# Nanobody variants against a DUF433 protein

The nanobody covered a mixed surface of helices, strands and loops on a DUF433 domain-containing protein from Bryobacterales, where charged side chains lay among exposed aromatic ones. All structures and outcomes here were computed rather than measured and may not reflect real binding.

Target: MASEHVEQREGVYYLPGTRVSLDSIVYAFREGCSPESIREDFEGLTLARVYGAIAFYLDHQADIDAYLAQRKERWAELERQGTSASPDLQARLERARGSVPFPR

Starting nanobody: QWQLVESGGGLVQAGGSLRLSCTASGFKLRRYYIGWYRQTAGNEREWVAFILPDGSALYADSVKGRFTISRDNAKNTVYLQMNSLKPEDTAVYYCAAATDPFAIYTIPELYWGQGTPVTVSS

The two are predicted to dock like this:
């Protein structure tokens, strides 16, 4: 799912050219925060980008709600396993970390 | 421009305590997932602790029971209280911020501070 208002990197939706996840905007919107208040919470956002992300969410609400629910369930499963990931999961995540250098 | 600044590192004897701080400018930490990581010379960065926007926290097994991560949103600061320090805890400590909880496992999506060195002598 692509648009001028979101981009997808490694299965995660972000506001374009930023490290602000769509998740963050949607959760703040669901809390009742105004777009103006949301903009102030995150560095590098214009009001137009916040409104664009909200519009994208509302236009694709069923799909984005499902995406968010799946990610929330994945996190809940990690928490049920405790604060240490399995050795296999940690090894896979560490290989991914080592192969993608931190941006400047 | 935004940045994260770690502070509070230093030299401490084994068994001692230090409190690290990570202060953000240019954005509000309350919306972010914040992690502490540490790195020894010649090694990859190791995850230490993670705090969610709702205040819940996760810890690596090697520090569980000794370290506590906390958040003060009014000061835009996350703390790592390190107790019962061991020589194995010697490292440069970094804080990192992300807007996705799984970013503690995917480096490109983390914003990093410059680090604060901690040395624990025996």
């Amino acid at each position: 799912m692509a648009s001028e208002h979101v981009e997808q990197r490694e299965g995660v939706y972000y506001l374009p050219g930023t490290r602000v996840s769509l998740d963050s905007i949607v959760y703040a919107f669901r809390e009742g925060c105004s777009p103006e208040s949301i903009r102030e919470d995150f560095e590098g956002l214009t009001l137009a980008r916040v409104y664009g992300a909200i519009a994208f969410y509302l236009d694709h609400q069923a799909d984005i709600d499902a995406y968010l629910a799946q990610r929330k369930e994945r996190w809940a499963e990690l928490e049920r396993q405790g604060t240490s990931a399995s050795p296999d999961l940690q090894a896979r995540l560490e290989r991914a970390r080592g192969s993608v250098p931190f941006p400047r | 421009q935004w940045q994260l600044v770690e502070s509070g590192g230093g030299l401490v004897q084994a068994g001692g305590s230090l409190r690290l701080s990570c202060t953000a400018s240019g954005f509000k930490l309350r919306r972010y997932y914040i992690g502490w990581y540490r790195q020894t010379a010649g090694n990859e960065r190791e995850w230490v602790a993670f705090i969610l926007p709702d205040g819940s926290a996760l810890y690596a097994d090697s520090v569980k029971g000794r370290f506590t991560i906390s958040r003060d949103n009014a000061k835009n600061t996350v703390y790592l209280q390190m107790n019962s320090l061991k020589p194995e805890d010697t490292a440069v400590y970094y804080c990192a911020a992300a807007t996705d909880p799984f970013a503690i496992y995917t480096i490109p999506e983390l914003y990093w501070g410059q680090g604060t060195p901690v040395t624990v002598s025996s």

Numbering is sequential along each chain, with no antibody scheme, and residues belong to the binder unless called the target's. Each design was built on and compared with the template, the best design up to that point.

## 1. F102->I + Y111->A

F102->I + Y111->A probably impaired binding severely, according to the prediction. In the template's CDR3, F102 lay against target R71, R74 and W75, while Y111 touched target R19 and hydrogen-bonded to its backbone. The variant could not be placed reliably. Smaller side chains may have left both patches poorly covered.

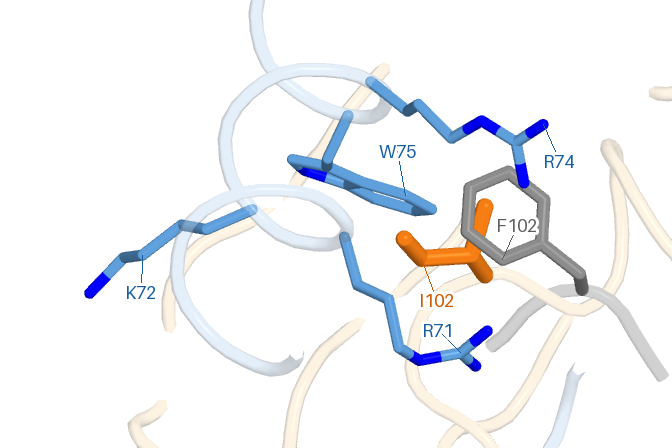
F102->I beside target R71, K72, R74 and W75, with the old side chain gray, the new one orange and target residues blue. The close-ups each come from a single predicted structure, whose polar contacts are dashed; the text counts only contacts that most of the models share.

## 2. F27->H

The F27->H variant was predicted to bind about the same. F27 in CDR1 rested on target F42 and E43. Histidine kept those contacts and hydrogen-bonded to the backbone of target D41, F42 and E43, but the binder shifted and K28 let go of target D41. Gains and losses may have cancelled, and F27 stayed.

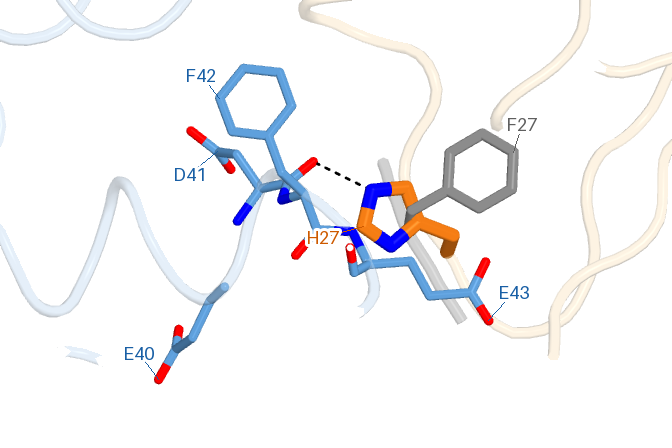
F27->H beside target E40, D41, F42 and E43.

## 3. Y32->K + T99->L

With Y32->K + T99->L present, the binder's modelled hold loosened. Y32 had covered target F42, and T99 had fitted against target V20 and F42 while hydrogen-bonding to the backbone of target R19 and S21. No dependable pose emerged. Losing either the aromatic ring or the threonine hydroxyl could have been responsible.

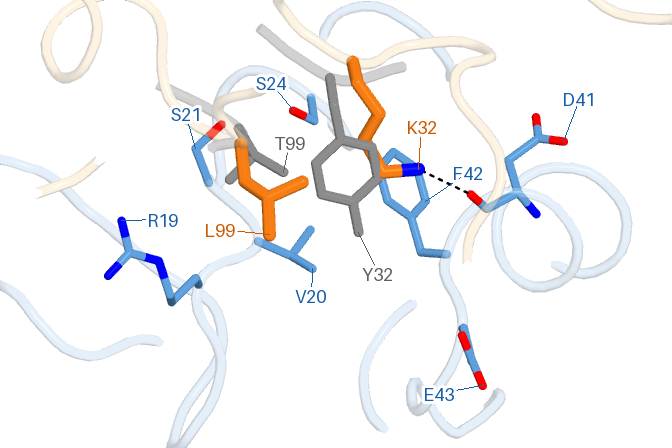
T99->L and Y32->K near target R19, V20, S21 and F42.

## 4. P108->R

The P108->R mutant was expected to bind far more avidly than the template. Proline in CDR3 had only grazed target R19, whereas arginine lay against target E10 and formed a salt bridge with it. That pairing apparently outweighed the like charge of nearby target R97. This design became the template.

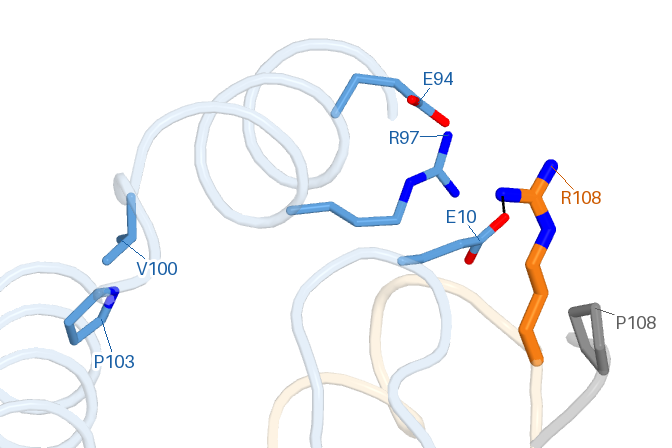
P108->R with target E10, E94 and R97.

## 5. P101->W + E109->W

P101->W + E109->W made for a much worse predicted binder. P101 had touched only target W75, and tryptophan also reached target R71, R74 and L78. W109 gave up glutamate's salt bridge to target R9 and contact with target Y14, making a backbone hydrogen bond to target R19 instead. The binder shifted and lost CDR1 contacts, suggesting that the added bulk fitted poorly.

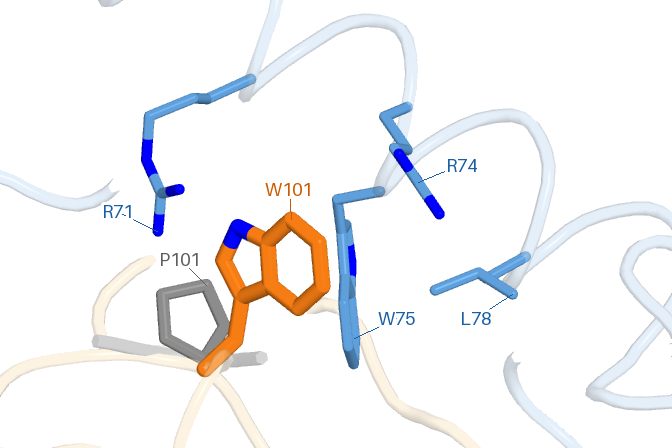
P101->W against target R71, R74, W75 and L78.

## 6. L52->T + A103->S

With L52->T + A103->S, binding was expected to increase. L52 in CDR2 had leaned on target W75, while threonine only skimmed target W75 and E79. S103 brushed target Y14, where alanine had no stable contact, and K28 gained a salt bridge to target D41. These contacts did not clearly explain the gain. Both changes entered the template.

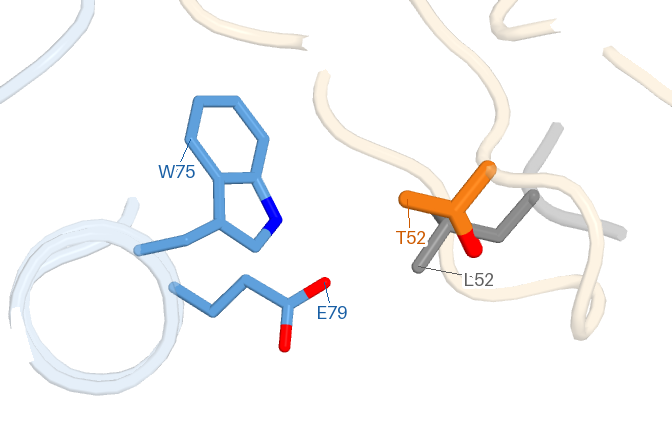
L52->T near target W75 and E79.

## 7. Y59->R + T106->S

Y59->R + T106->S probably weakened binding greatly, as modelled. Neither original residue had a lasting contact in the template. R59 grazed target T83 and S106 hydrogen-bonded to target E10, while R108 lost its packing there and E109 left target R19. Serine may have disturbed the arrangement around R108, though it was not tested alone.

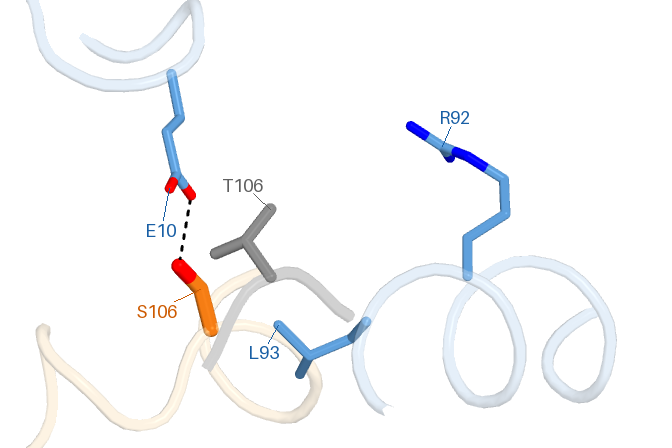
T106->S with target E10, R92 and L93.

## 8. L58->K + D100->Y

The L58->K + D100->Y variant bound far worse in the prediction. L58 had contacted target W75, and D100 had touched target V12 and formed a salt bridge with target R71. The new pose was uncertain. Lysine put a charge at a hydrophobic contact and tyrosine replaced a compact acid, so either could have hurt.

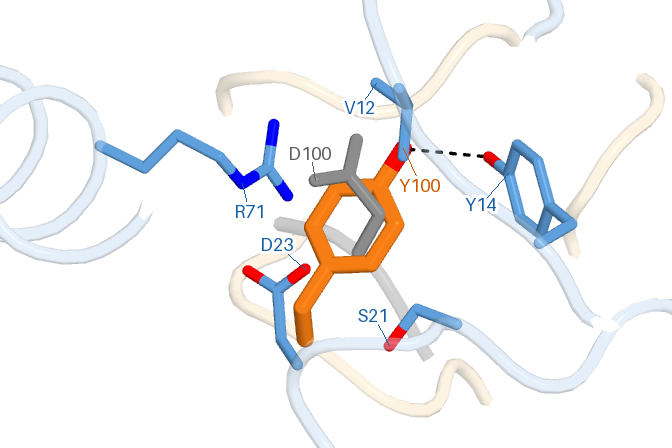
D100->Y among target V12, Y14, D23 and R71.

## 9. P101->I + I104->L

Given P101->I + I104->L, the computed grip slackened. Isoleucine met target W75 as proline had, and position 104 made no stable contact before or after. The contacts left the loss unexplained, although proline's ring may have helped hold CDR3 in shape.

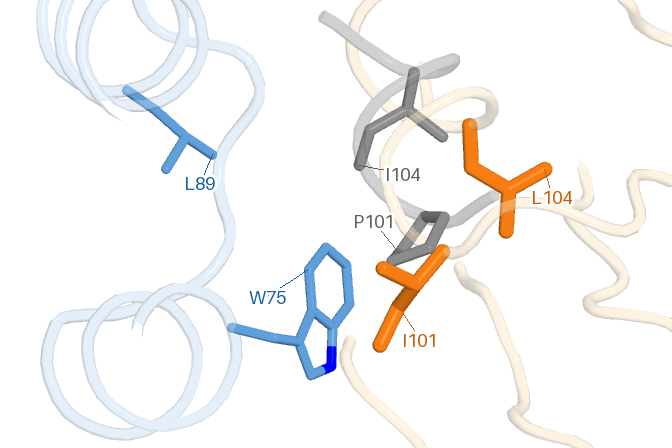
P101->I and I104->L with target W75 and L89.

## 10. P101->N

The P101->N mutant was predicted to bind far less avidly than the template. Asparagine kept the contact with target W75 and added a hydrogen bond to target R71, but F27 came away from target F42 and E43. Every design replacing P101 fared worse, consistent with a need for its restricted backbone.

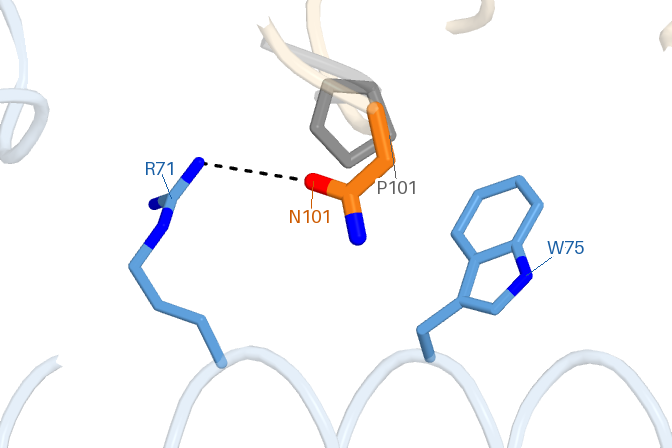
P101->N beside target R71 and W75.

## 11. D54->S

D54->S made for an essentially unchanged binder in the prediction. Neither side chain at this CDR2 position engaged the target steadily, which may be why removing the charge mattered little. The template kept D54.

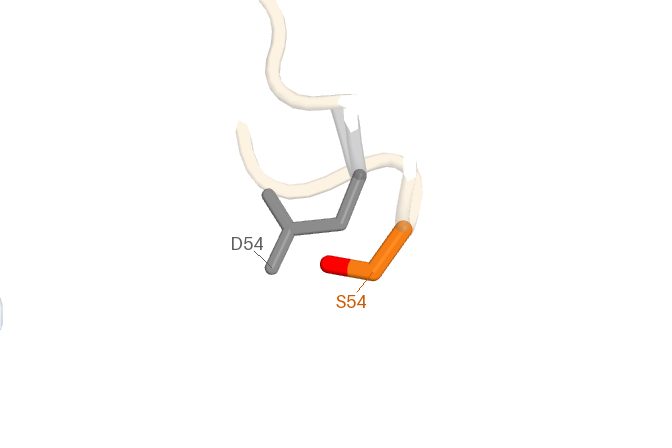
D54->S, with no target residue close enough to draw.

## 12. R31->Y + R108->N

For R31->Y + R108->N, binding was expected to decrease sharply. Tyrosine preserved R31's packing on target A28, D41 and F42, but traded salt bridges with target E31 and D41 for a hydrogen bond to the latter. N108 lost target E10 and touched target F102 instead. Neutral side chains were probably poor substitutes opposite these acids.

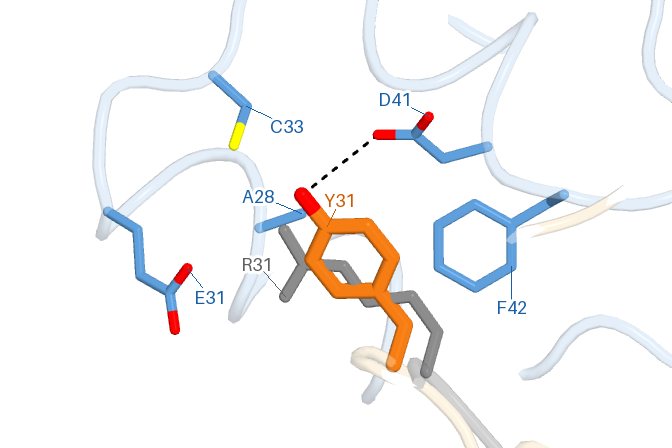
R31->Y among target A28, E31, D41 and F42.

## 13. G26->D + T99->G

G26->D + T99->G probably cost a great deal of predicted binding. G26 had skimmed target F42 and E43, while aspartate made no lasting contact. G99 retained backbone hydrogen bonds to target S21 and S24 but lost threonine's side-chain bonds and packing. Added loop flexibility, or a new acid near target E43, may also have contributed.

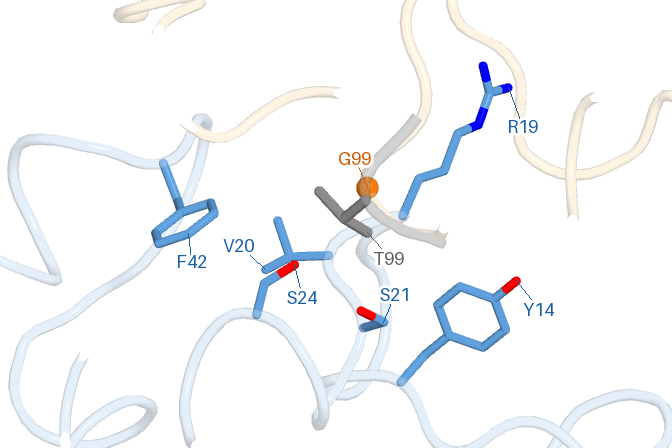
T99->G with target R19, V20, S21, S24 and F42.

## 14. Y59->H + R108->Y

The Y59->H + R108->Y variant was modelled as binding worse. Position 59 had no stable contact in either form. Y108 lay against target R9 and E10 but could not reproduce arginine's salt bridge, the likeliest source of the decline.

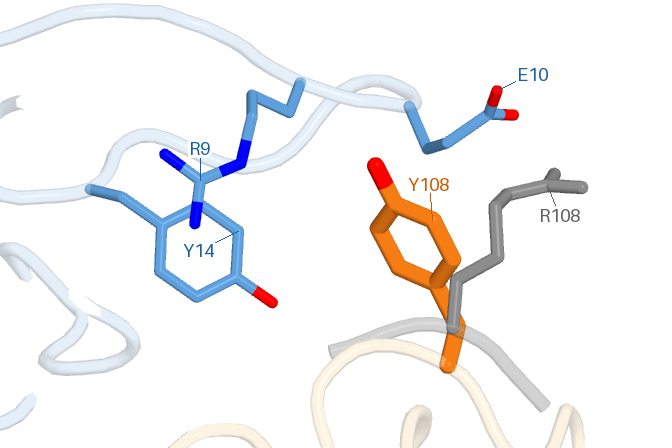
R108->Y beside target R9, E10 and Y14.

## 15. I34->T + D54->S

With I34->T + D54->S in place, the predicted hold tightened. Neither position touched the target steadily before or after. Elsewhere, W47 gained contact with target T83 and K28 lost its salt bridge to target D41, which offered no clear explanation. Since D54->S alone had been neutral, I34->T probably acted indirectly, by itself or together with S54. Both were carried forward.

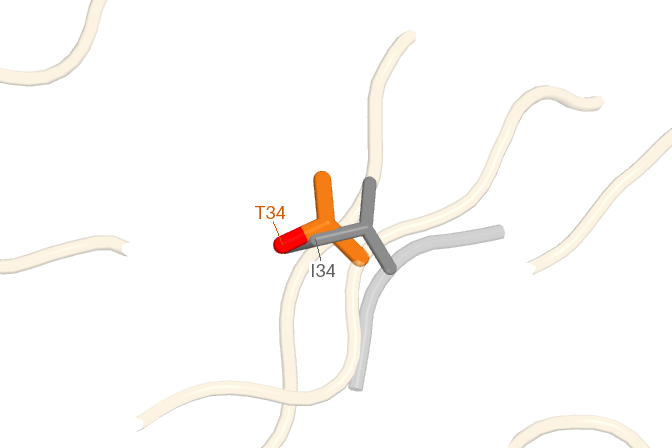
I34->T, with no target residue near enough to show.

## 16. R31->D + F102->M

The R31->D + F102->M mutant was expected to bind much less avidly. R31 had paired with target E31 and D41, and F102 had spanned target R71, R74, W75 and L78. No trustworthy placement was found. Aspartate would likely repel those acids, and methionine lacked the flat ring that had covered the helix.

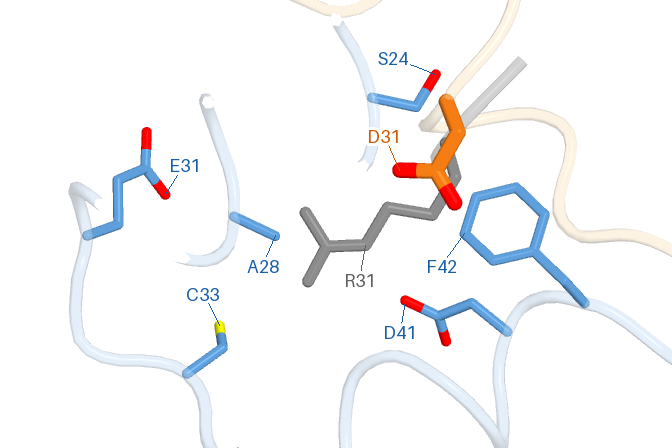
R31->D near target A28, E31, D41 and F42.

## 17. Y32->K + R108->H

Y32->K + R108->H made for a worse computed binder. Lysine still touched target F42, but its hydrogen bond went to the backbone of target D41, where tyrosine's had gone to that of target E43. Histidine reduced the salt bridge with target E10 to a hydrogen bond. The binder shifted and I107 left target L93 and V100, so the cost may have spread beyond the changed sites.

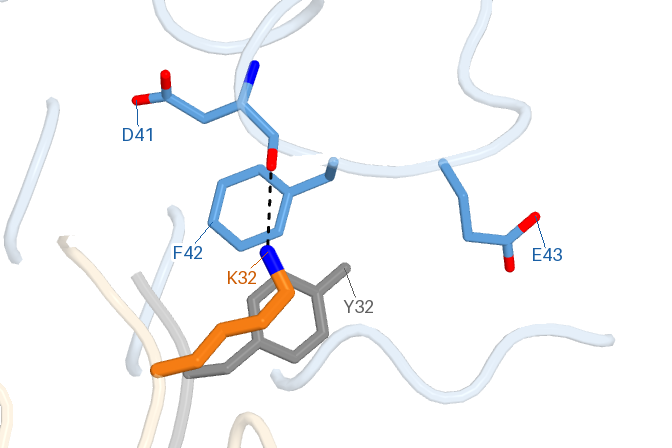
Y32->K beside target D41, F42 and E43.

## The resulting nanobody

Design 15 was the best overall, with far better predicted binding than the start. It carried I34->T + L52->T + D54->S + A103->S + P108->R.

Final sequence: QWQLVESGGGLVQAGGSLRLSCTASGFKLRRYYTGWYRQTAGNEREWVAFITPSGSALYADSVKGRFTISRDNAKNTVYLQMNSLKPEDTAVYYCAAATDPFSIYTIRELYWGQGTPVTVSS

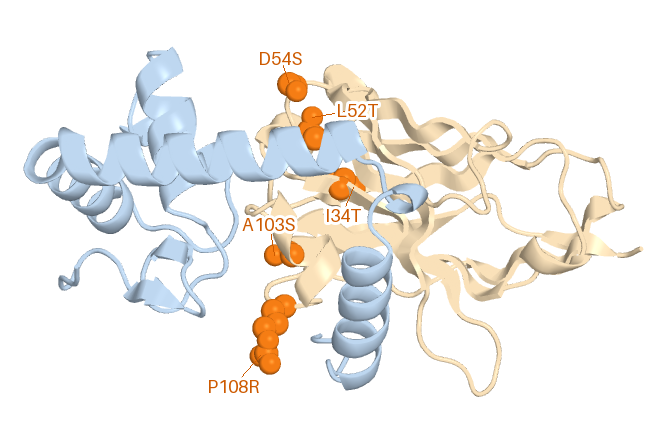
The final complex, with the target pale blue, the binder pale orange and side chains differing from the start as orange spheres.

## What the target wanted

The predictions favored matched charges. The clearest case was arginine at 108 opposite target E10. R31 facing target E31 and D41, D100 facing target R71, and E109 facing target R9 fitted the same pattern, although these were changed only in pairs.

They also favored proline at 101 against target W75 and, again on paired evidence, a small hydroxyl-bearing threonine at 99 and aromatic rings at 32, 102 and 111. Position 27 accepted phenylalanine or histidine, and small polar residues suited 34, 52, 54 and 103 in the combinations tried.

The predictions argued against neutralizing or reversing the paired charges, replacing P101, or making T99 larger or smaller. An added hydrogen bond or broader packing did not help when established contacts were lost elsewhere.